Scientist: The target is a phage head-tail joining protein: MRFDTKVIFIKKGEEKYNPQIGGMEATETRNIKFCSYRSVSLKEQNELFSKVDVGAISLVVKGKSPDYDYVILNDKKYKVLAKETFRQKTGYIVGEI

The starting antibody Fv, numbered sequentially along each chain, is: VH: QVQLQESGPGLVKPSETLSLTCTVSGFSDLYYDNHWVRQAPGKGLEWLGVIHMSLTTNYNTPFTSRLTISVDTSKNQFSLKLSSVTAADTAVYYCARFELFRDYHWGQGTLVTVSS VL: EIVLTQSPDFQSVTPKEKVTITCRASQSVGTNLHWYQQKPDQSPKLLIKHASTLMSGIPSRFSGSGSGTDFTLTINSLEAEDAATYYCQQDWTNLLTFGQGTKLEIK

Backbone model:
């Protein structure tokens, strides 16, 4: 297992009114990290979550890593569903939007 | 379900190498690492070391010169070798797999006695 | 090395009573502290992950609390099957350590 896949972690900030679009918009903070990832099987998705139809990926990064809202992996955006610290690593489960 | 079973000799002579194998049944599609832990009779748990899915290892400090942990992915096994054993190495040896987002799985343990 | 010190070493307890076991770390481990139960001649069983997360299948009478250096395992109404040795374990660093254990017996 290698930690060589680029992933962009996204944290949404507070919503603020943007007059240029006439609506509310949240700022985003982006952090680039390198991960190892695997697809989560349908059986595992059932055991971890009550909703079976979510396409899910397990990500691991080195070090202790904070909470995030979304990731971009291989040019596709995913929602963060779960996070767990695992020794000197942090795991995330992310699902398709 | 993931299940672990230790195997190897129950008796090892002083100065020789203690060698154990942990056979894992079942599949883990989440991140995990594989551990060896021992427990001397009437004593507490002592962590020996880990082999990660990345194949890197970390060993408890007193064991760095004597301990080797390795994996054979084709057989779904990981192994312990502890060289130059003494009576102080007599213990129940456990293998374990700790999975991200899941339970921690332990073998039943195997007693290894170091005696002439 | 992070040393985990449990208290008490041994306790004899009447059924239905509340039991409190403490674990103190020699330096902060955040919430990277886990609790195990070990019955005689059995392998350890994870009860609580990350200080306070109760594992699936573990009775709700078990709970954990704490962060940093001071942690507590509580059994709210002790049952006979809870007679066992309990260990705390940290994985804040890449050198895992266990507490020395707390043995609970039923009066």
């Amino acid at each position: 297992m290698r930690f060589d896949t680029k992933v962009i972690f996204i944290k949404k900030g507070e919503e603020k009114y943007n007059p240029q679009i006439g609506g509310m918009e949240a700022t985003e903070t982006r952090n680039i990290k390198f991960c190892s990832y695997r697809s989560v099987s349908l059986k595992e998705q059932n055991e971890l979550f009550s909703k079976v139809d979510v396409g899910a990926i397990s990500l691991v990064v080195k070090g202790k890593s904070p909470d995030y809202d979304y990731v971009i992996l291989n040019d596709k955006k995913y929602k963060v569903l779960a996070k767990e610290t695992f020794r000197q690593k942090t795991g995330y489960i992310v699902g398709e939007i | 379900q993931v299940q672990l079973q230790e195997s190897g000799p129950g008796l090892v002579k002083p100065s020789e190498t203690l060698s154990l194998t942990c056979t894992v049944s079942g599949f883990s599609d989440l991140y995990y690492d594989n551990h060896w832990v021992r427990q001397a009779p009437g004593k507490g748990l002592e962590w020996l070391g880990v082999i990660h899915m990345s194949l890197t290892t970390n060993y408890n400090t007193p064991f760095t010169s004597r301990l080797t942990i390795s994996v054979d992915t084709s057989k779904n096994q990981f192994s312990l070798k502890l060289s130059s054993v003494t009576a102080a190495d007599t213990a129940v040896y456990y293998c374990a797999r700790f999975e991200l987002f899941r339970d921690y799985h332990w073998g039943q343990g195997t007693l290894v006695t170091v005696s002439s | 090395e992070i040393v985990l010190t449990q208290s008490p070493d041994f306790q004899s307890v009447t059924p239905k009573e509340k039991v409190t076991i403490t674990c103190r770390a020699s330096q902060s481990v955040g919430t990277n502290l886990h609790w195990y139960q070990q019955k005689p001649d059995q392998s350890p069983k994870l009860l609580i992950k990350h200080a306070s997360t109760l594992m699936s299948g573990i009775p709700s009478r078990f709970s954990g609390s704490g962060s940093g250096t001071d942690f507590t395992l509580t059994i709210n109404s002790l049952e006979a099957e809870d007679a066992a040795t309990y260990y705390c374990q940290q994985d804040w660093t890449n050198l895992l350590t266990f507490g020395q254990g707390t043995k609970l017996e039923i009066k």

Colleague: All structures and binding effects here are computed predictions, not measurements.

Scientist: How do heavy F27Y, heavy D33G and light D91S change affinity?

Colleague: They probably lower it sharply. In the parent, heavy D33 forms a salt bridge with target R87, which light D91 also touches, while heavy F27 is peripheral. Removing both acids near that arginine may be responsible, but the variant cannot be placed reliably.

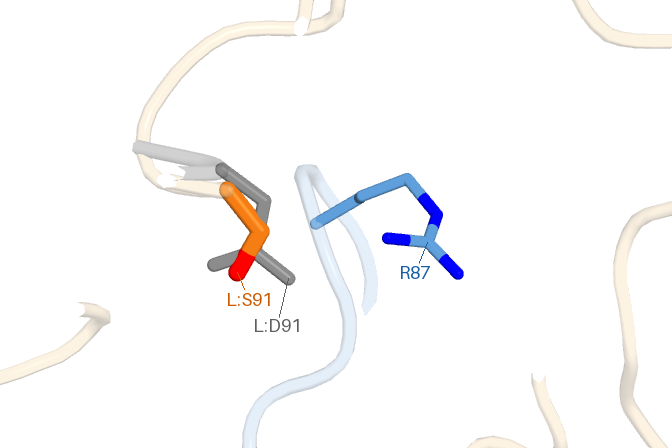
Light D91S overlaid on the parent's pose near target R87, with the old side chain gray, the new orange and target residues blue. Throughout, dashed lines are the polar contacts of just the one model drawn; a bond that most other predictions lack is treated as absent in the text.

Scientist: Would heavy L100S with light W92Q and T93Q be a gain or a loss?

Colleague: A large predicted loss. Heavy L100 lies against target E84, F86 and G91, light W92 against target K64, and light T93 only grazes the surface. Polar replacements plausibly sacrifice packing, though their contacts are uncertain.

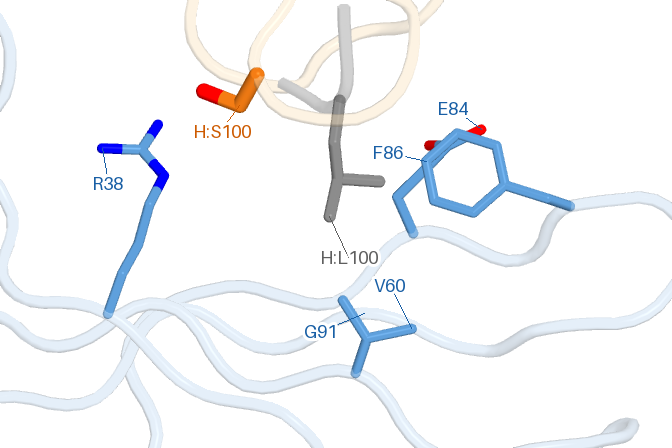
Heavy L100S with target V60, E84, F86 and G91.

Scientist: Does binding survive heavy H52D and light N94D intact?

Colleague: Yes, and it is predicted to improve greatly, so this becomes the parent. Both original residues scarcely reach the target. Now heavy D52 in CDR-H2 forms a salt bridge with target K89, while light D94 in CDR-L3 pairs with target R87 and hydrogen-bonds to the neighbouring Q88 backbone. Acids appear to suit this basic loop, though neither substitution can be credited alone.

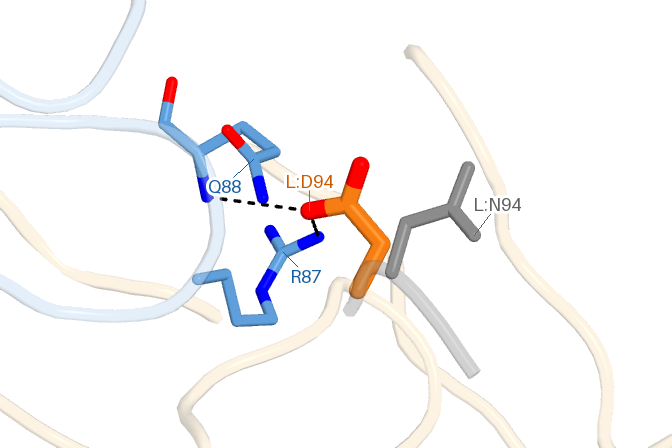
Light N94D with target R87 and Q88.

Scientist: Would heavy M53A, S54D and D103G be worth keeping?

Colleague: Yes, modelled binding improves, and all three carry forward. Heavy A53 still touches target M1, but heavy positions 53 and 54 lose hydrogen bonds to its backbone, and heavy 103 makes no lasting contact either way. Elsewhere, heavy D52 adds a salt bridge to target R87. That may help, but the local contacts don't explain the gain.

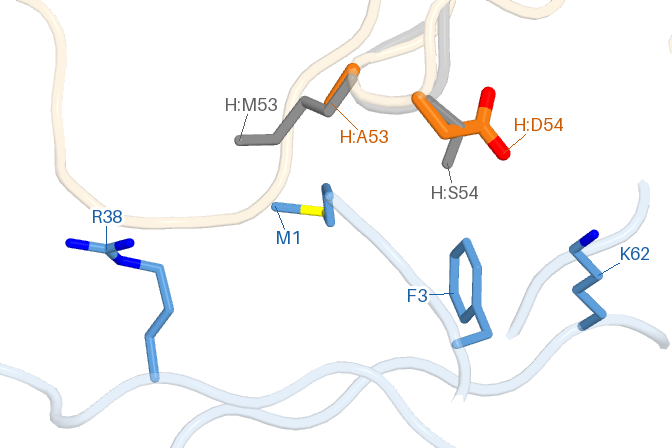
Heavy M53A and S54D with target M1, F3 and K62.

Scientist: Tell me what heavy S28N and light W92D do to affinity.

Colleague: They leave predicted affinity about level, so the parent stays. Light D92 trades tryptophan's packing on target K64 for a salt bridge, keeping its backbone hydrogen bond. Heavy N28 touches target E44 without serine's hydrogen bond, and heavy R102 loses its bridge there. These exchanges may cancel.

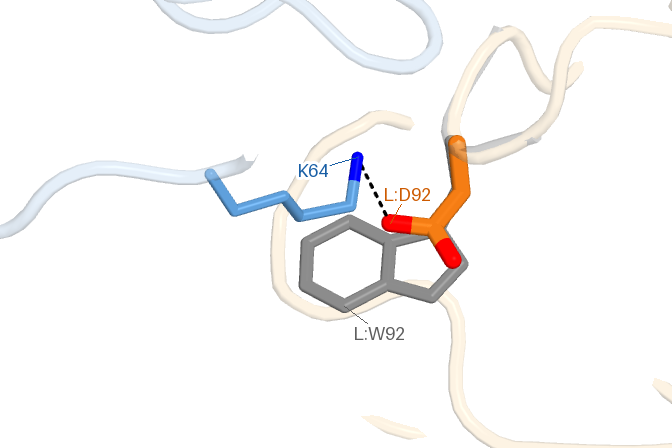
Light W92D with target K64.

Scientist: Does the design with light H50S and T93D retain less affinity than the parent?

Colleague: No, it is expected to retain about the same. Shortening light H50 gives up most of its contact with target E84, suggesting that packing is dispensable. Light D93, like the threonine, only brushes target R87 and Q88, so this acid finds no salt bridge.

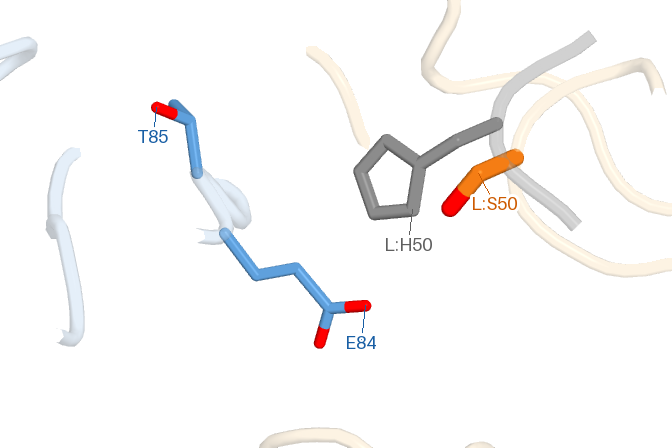
Light H50S with target E84 and T85.

Scientist: How do heavy F98Y and light N32L change affinity?

Colleague: Probably very little. Heavy Y98 keeps the ring against target F86 and adds a hydrogen bond to target E84. Light L32 replaces asparagine's hydrogen bonds to target T85 with packing. One polar gain may offset the losses.

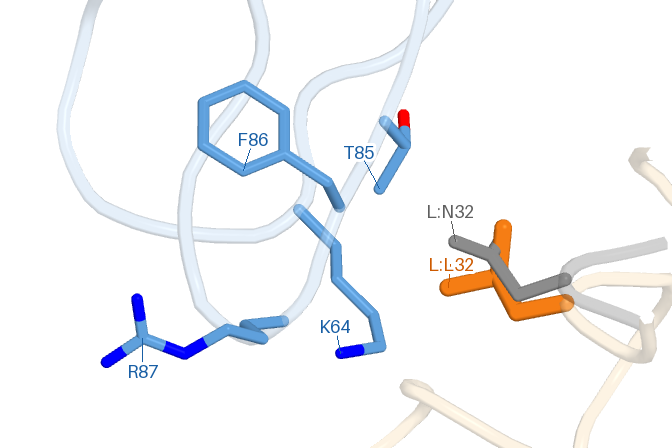
Light N32L with target T85, F86 and R87.

Scientist: Would heavy L30N and light K49Y be a gain or a loss?

Colleague: Neither, by prediction. Heavy position 30 leaves target E44 and L48 to hydrogen-bond with target R38. In the framework, light Y49 replaces lysine's salt bridge to target E84 with a hydrogen bond and packing. Both apparently find comparable alternatives.

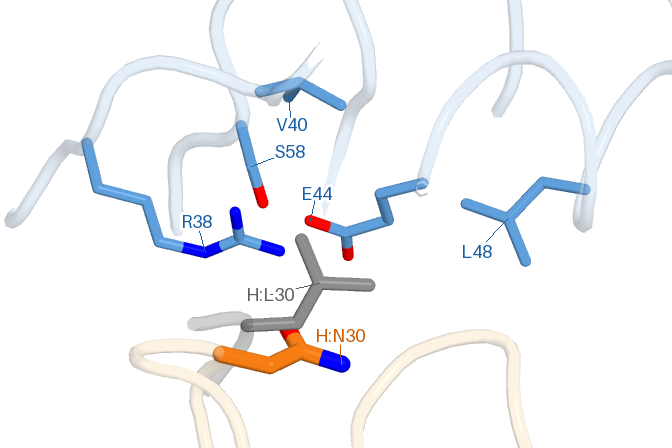
Heavy L30N with target R38, E44 and L48.

Scientist: Does binding survive light N32Y and T93W intact?

Colleague: No, it is predicted to weaken. Light Y32 keeps the hydrogen bond to the target's T85 backbone but exchanges the side-chain bond for packing. Light W93 remains as marginal as the threonine. Two bulky rings may be awkward to accommodate, but the contacts show no clear cause.

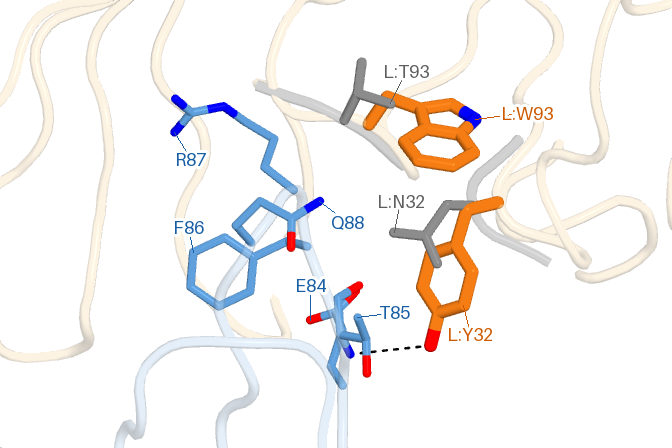
Light N32Y and T93W with target T85, R87 and Q88.

Scientist: If heavy L30S and light T93G were adopted, would they be worth keeping?

Colleague: Not especially; computed binding barely changes. Heavy S30 hydrogen-bonds to target R38 and E44, perhaps compensating for leucine's lost packing on the helix. Light T93 has little contact to lose, and glycine likewise only skims the target.

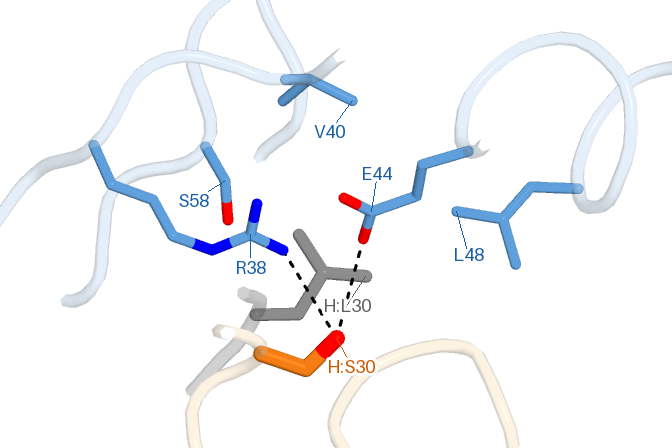
Heavy L30S with target R38, E44 and L48.

Scientist: Tell me what heavy D29G and L100F do to affinity.

Colleague: They leave it essentially unchanged in the predictions. Heavy F100 spreads beyond leucine's partners, target F86 and G91, to neighbours including V60 and K89. Heavy G29 removes an acid near target E44, but also loses a backbone hydrogen bond to target R38. Heavy D52 loses its bridge to target R87 too, so the broader packing may be offset.

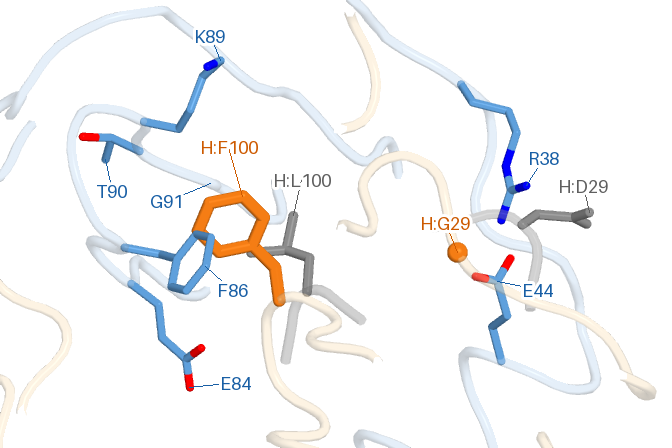
Heavy L100F and D29G with target R38, E44, F86 and G91.

Scientist: Does the design with heavy L100N, heavy F101Q and light T93Y retain less affinity than the parent?

Colleague: Yes, far less is predicted. In CDR-H3, heavy F101 covers target L48 and the strand segments A82 to E84 and G91 to I93. Glutamine touches only target E84 and loses the backbone hydrogen bond to it. Heavy N100 keeps target F86 but loses G91, while light Y93 stays peripheral. Lost hydrophobic coverage is the likely cause, though the substitutions aren't separated.

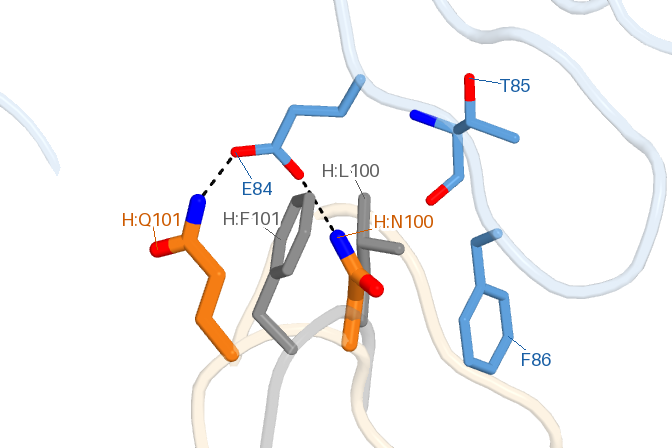
Heavy F101Q and L100N with target E84, T85 and F86, the parent overlaid on the new pose.

Scientist: How do heavy L100M and light W92D change affinity?

Colleague: They probably leave it unchanged. Heavy M100 preserves leucine's contacts with target F86 and G91 and reaches V60, suggesting that nonpolar character matters more than exact shape here. Light D92 again swaps packing for a salt bridge with target K64.

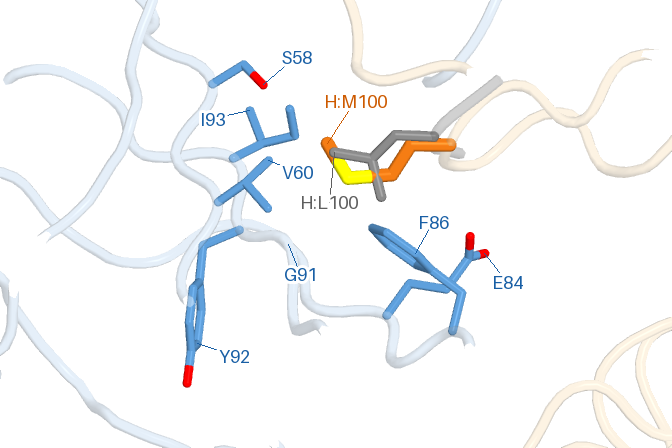
Heavy L100M with target V60, F86 and G91.

Scientist: Would heavy V50M, heavy R102D and light L96K be a gain or a loss?

Colleague: A large loss is expected. Reversing the charge of heavy R102 removes its salt bridges to target E44 and E47. Light K96 puts a positive charge where leucine rests against target R87, and heavy M50 largely loses valine's contact with that arginine. Heavy D52 also loses its bridge to target K89. Mismatched charge at both patches plausibly contributes.

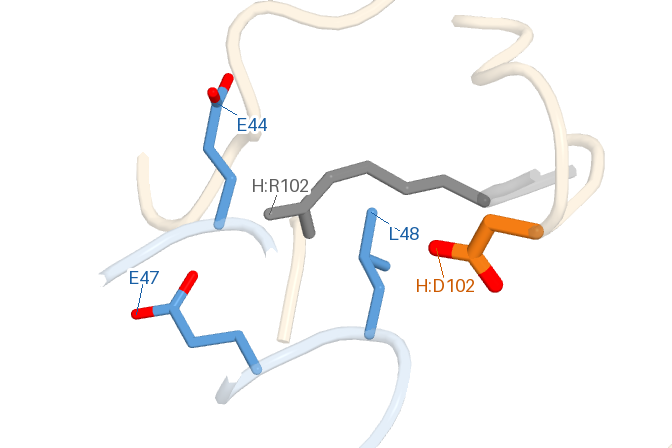
Heavy R102D with target E44, E47 and L48.

Scientist: Does binding survive heavy D33E and A53S intact?

Colleague: Yes, modelled binding is about the same. The longer heavy E33 keeps the salt bridge to target R87 and adds one to K89, while heavy S53 touches target M1 as alanine does. Heavy D52 loses its bridge to target R87, so the acids may simply be redistributing their partners.

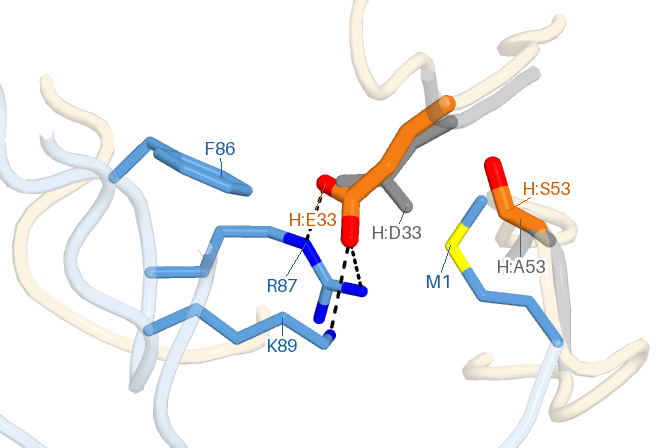
Heavy D33E and A53S with target M1, F86, R87 and K89.

Scientist: Would heavy L30S and A53S be worth keeping?

Colleague: Not especially; predicted binding hardly moves. Heavy S30 again replaces leucine's packing with hydrogen bonds to target R38 and E44. Heavy S53 has less contact than alanine with target M1, apparently at little cost.

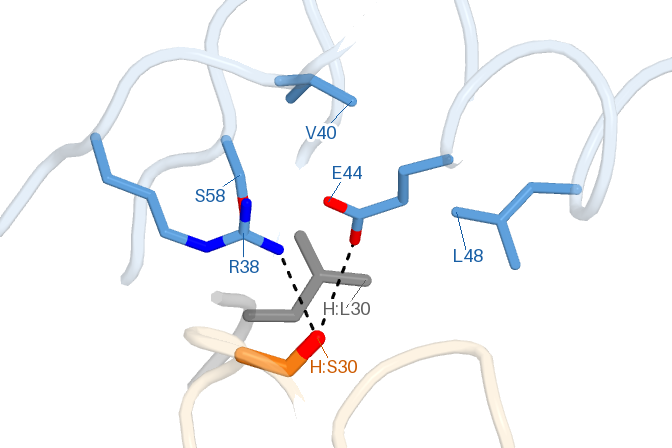
Heavy L30S with target R38, E44 and L48.

Scientist: Which design comes out best overall?

Colleague: The one carrying heavy H52D, M53A, S54D and D103G with light N94D. It is predicted to bind far better than the start, with a confidently modelled interface: VH: QVQLQESGPGLVKPSETLSLTCTVSGFSDLYYDNHWVRQAPGKGLEWLGVIDADLTTNYNTPFTSRLTISVDTSKNQFSLKLSSVTAADTAVYYCARFELFRGYHWGQGTLVTVSS VL: EIVLTQSPDFQSVTPKEKVTITCRASQSVGTNLHWYQQKPDQSPKLLIKHASTLMSGIPSRFSGSGSGTDFTLTINSLEAEDAATYYCQQDWTDLLTFGQGTKLEIK

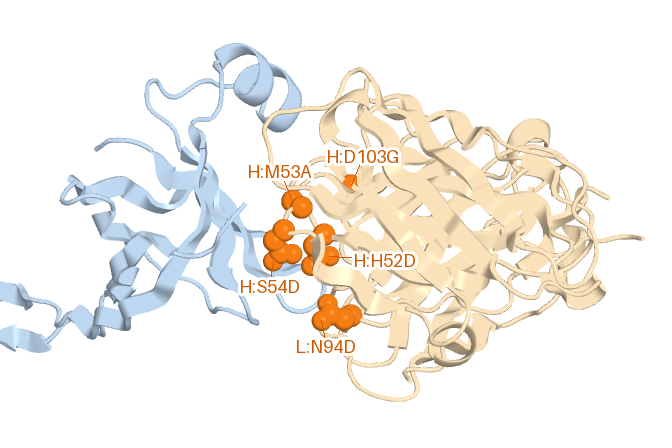
The final complex, with the target pale blue, the binder pale orange and side chains that differ from the start as orange spheres.

Scientist: What does this target want from a binder?

Colleague: The predictions favor a hydrophobic centre with matched charges on either side. On the target's strands, they favor aromatic heavy F101 beside leucine, methionine or phenylalanine at heavy 100, with heavy Y31 and F98 also resting on target F86. At the target's R87 and K89 loop, they favor acids at heavy 33, heavy 52 and light 94. At its E44 and E47 helix, they favor the positive charge of heavy R102.

Heavy 30 and light 49 and 92 accept either packing or polar contacts, and extra contacts alone don't ensure better predicted binding. The poorer designs each combine substitutions, but they suggest avoiding polar replacements at heavy 100 and 101, stripping acids from around target R87, placing like charges at either charged patch, and pairing bulky rings at light 32 and 93.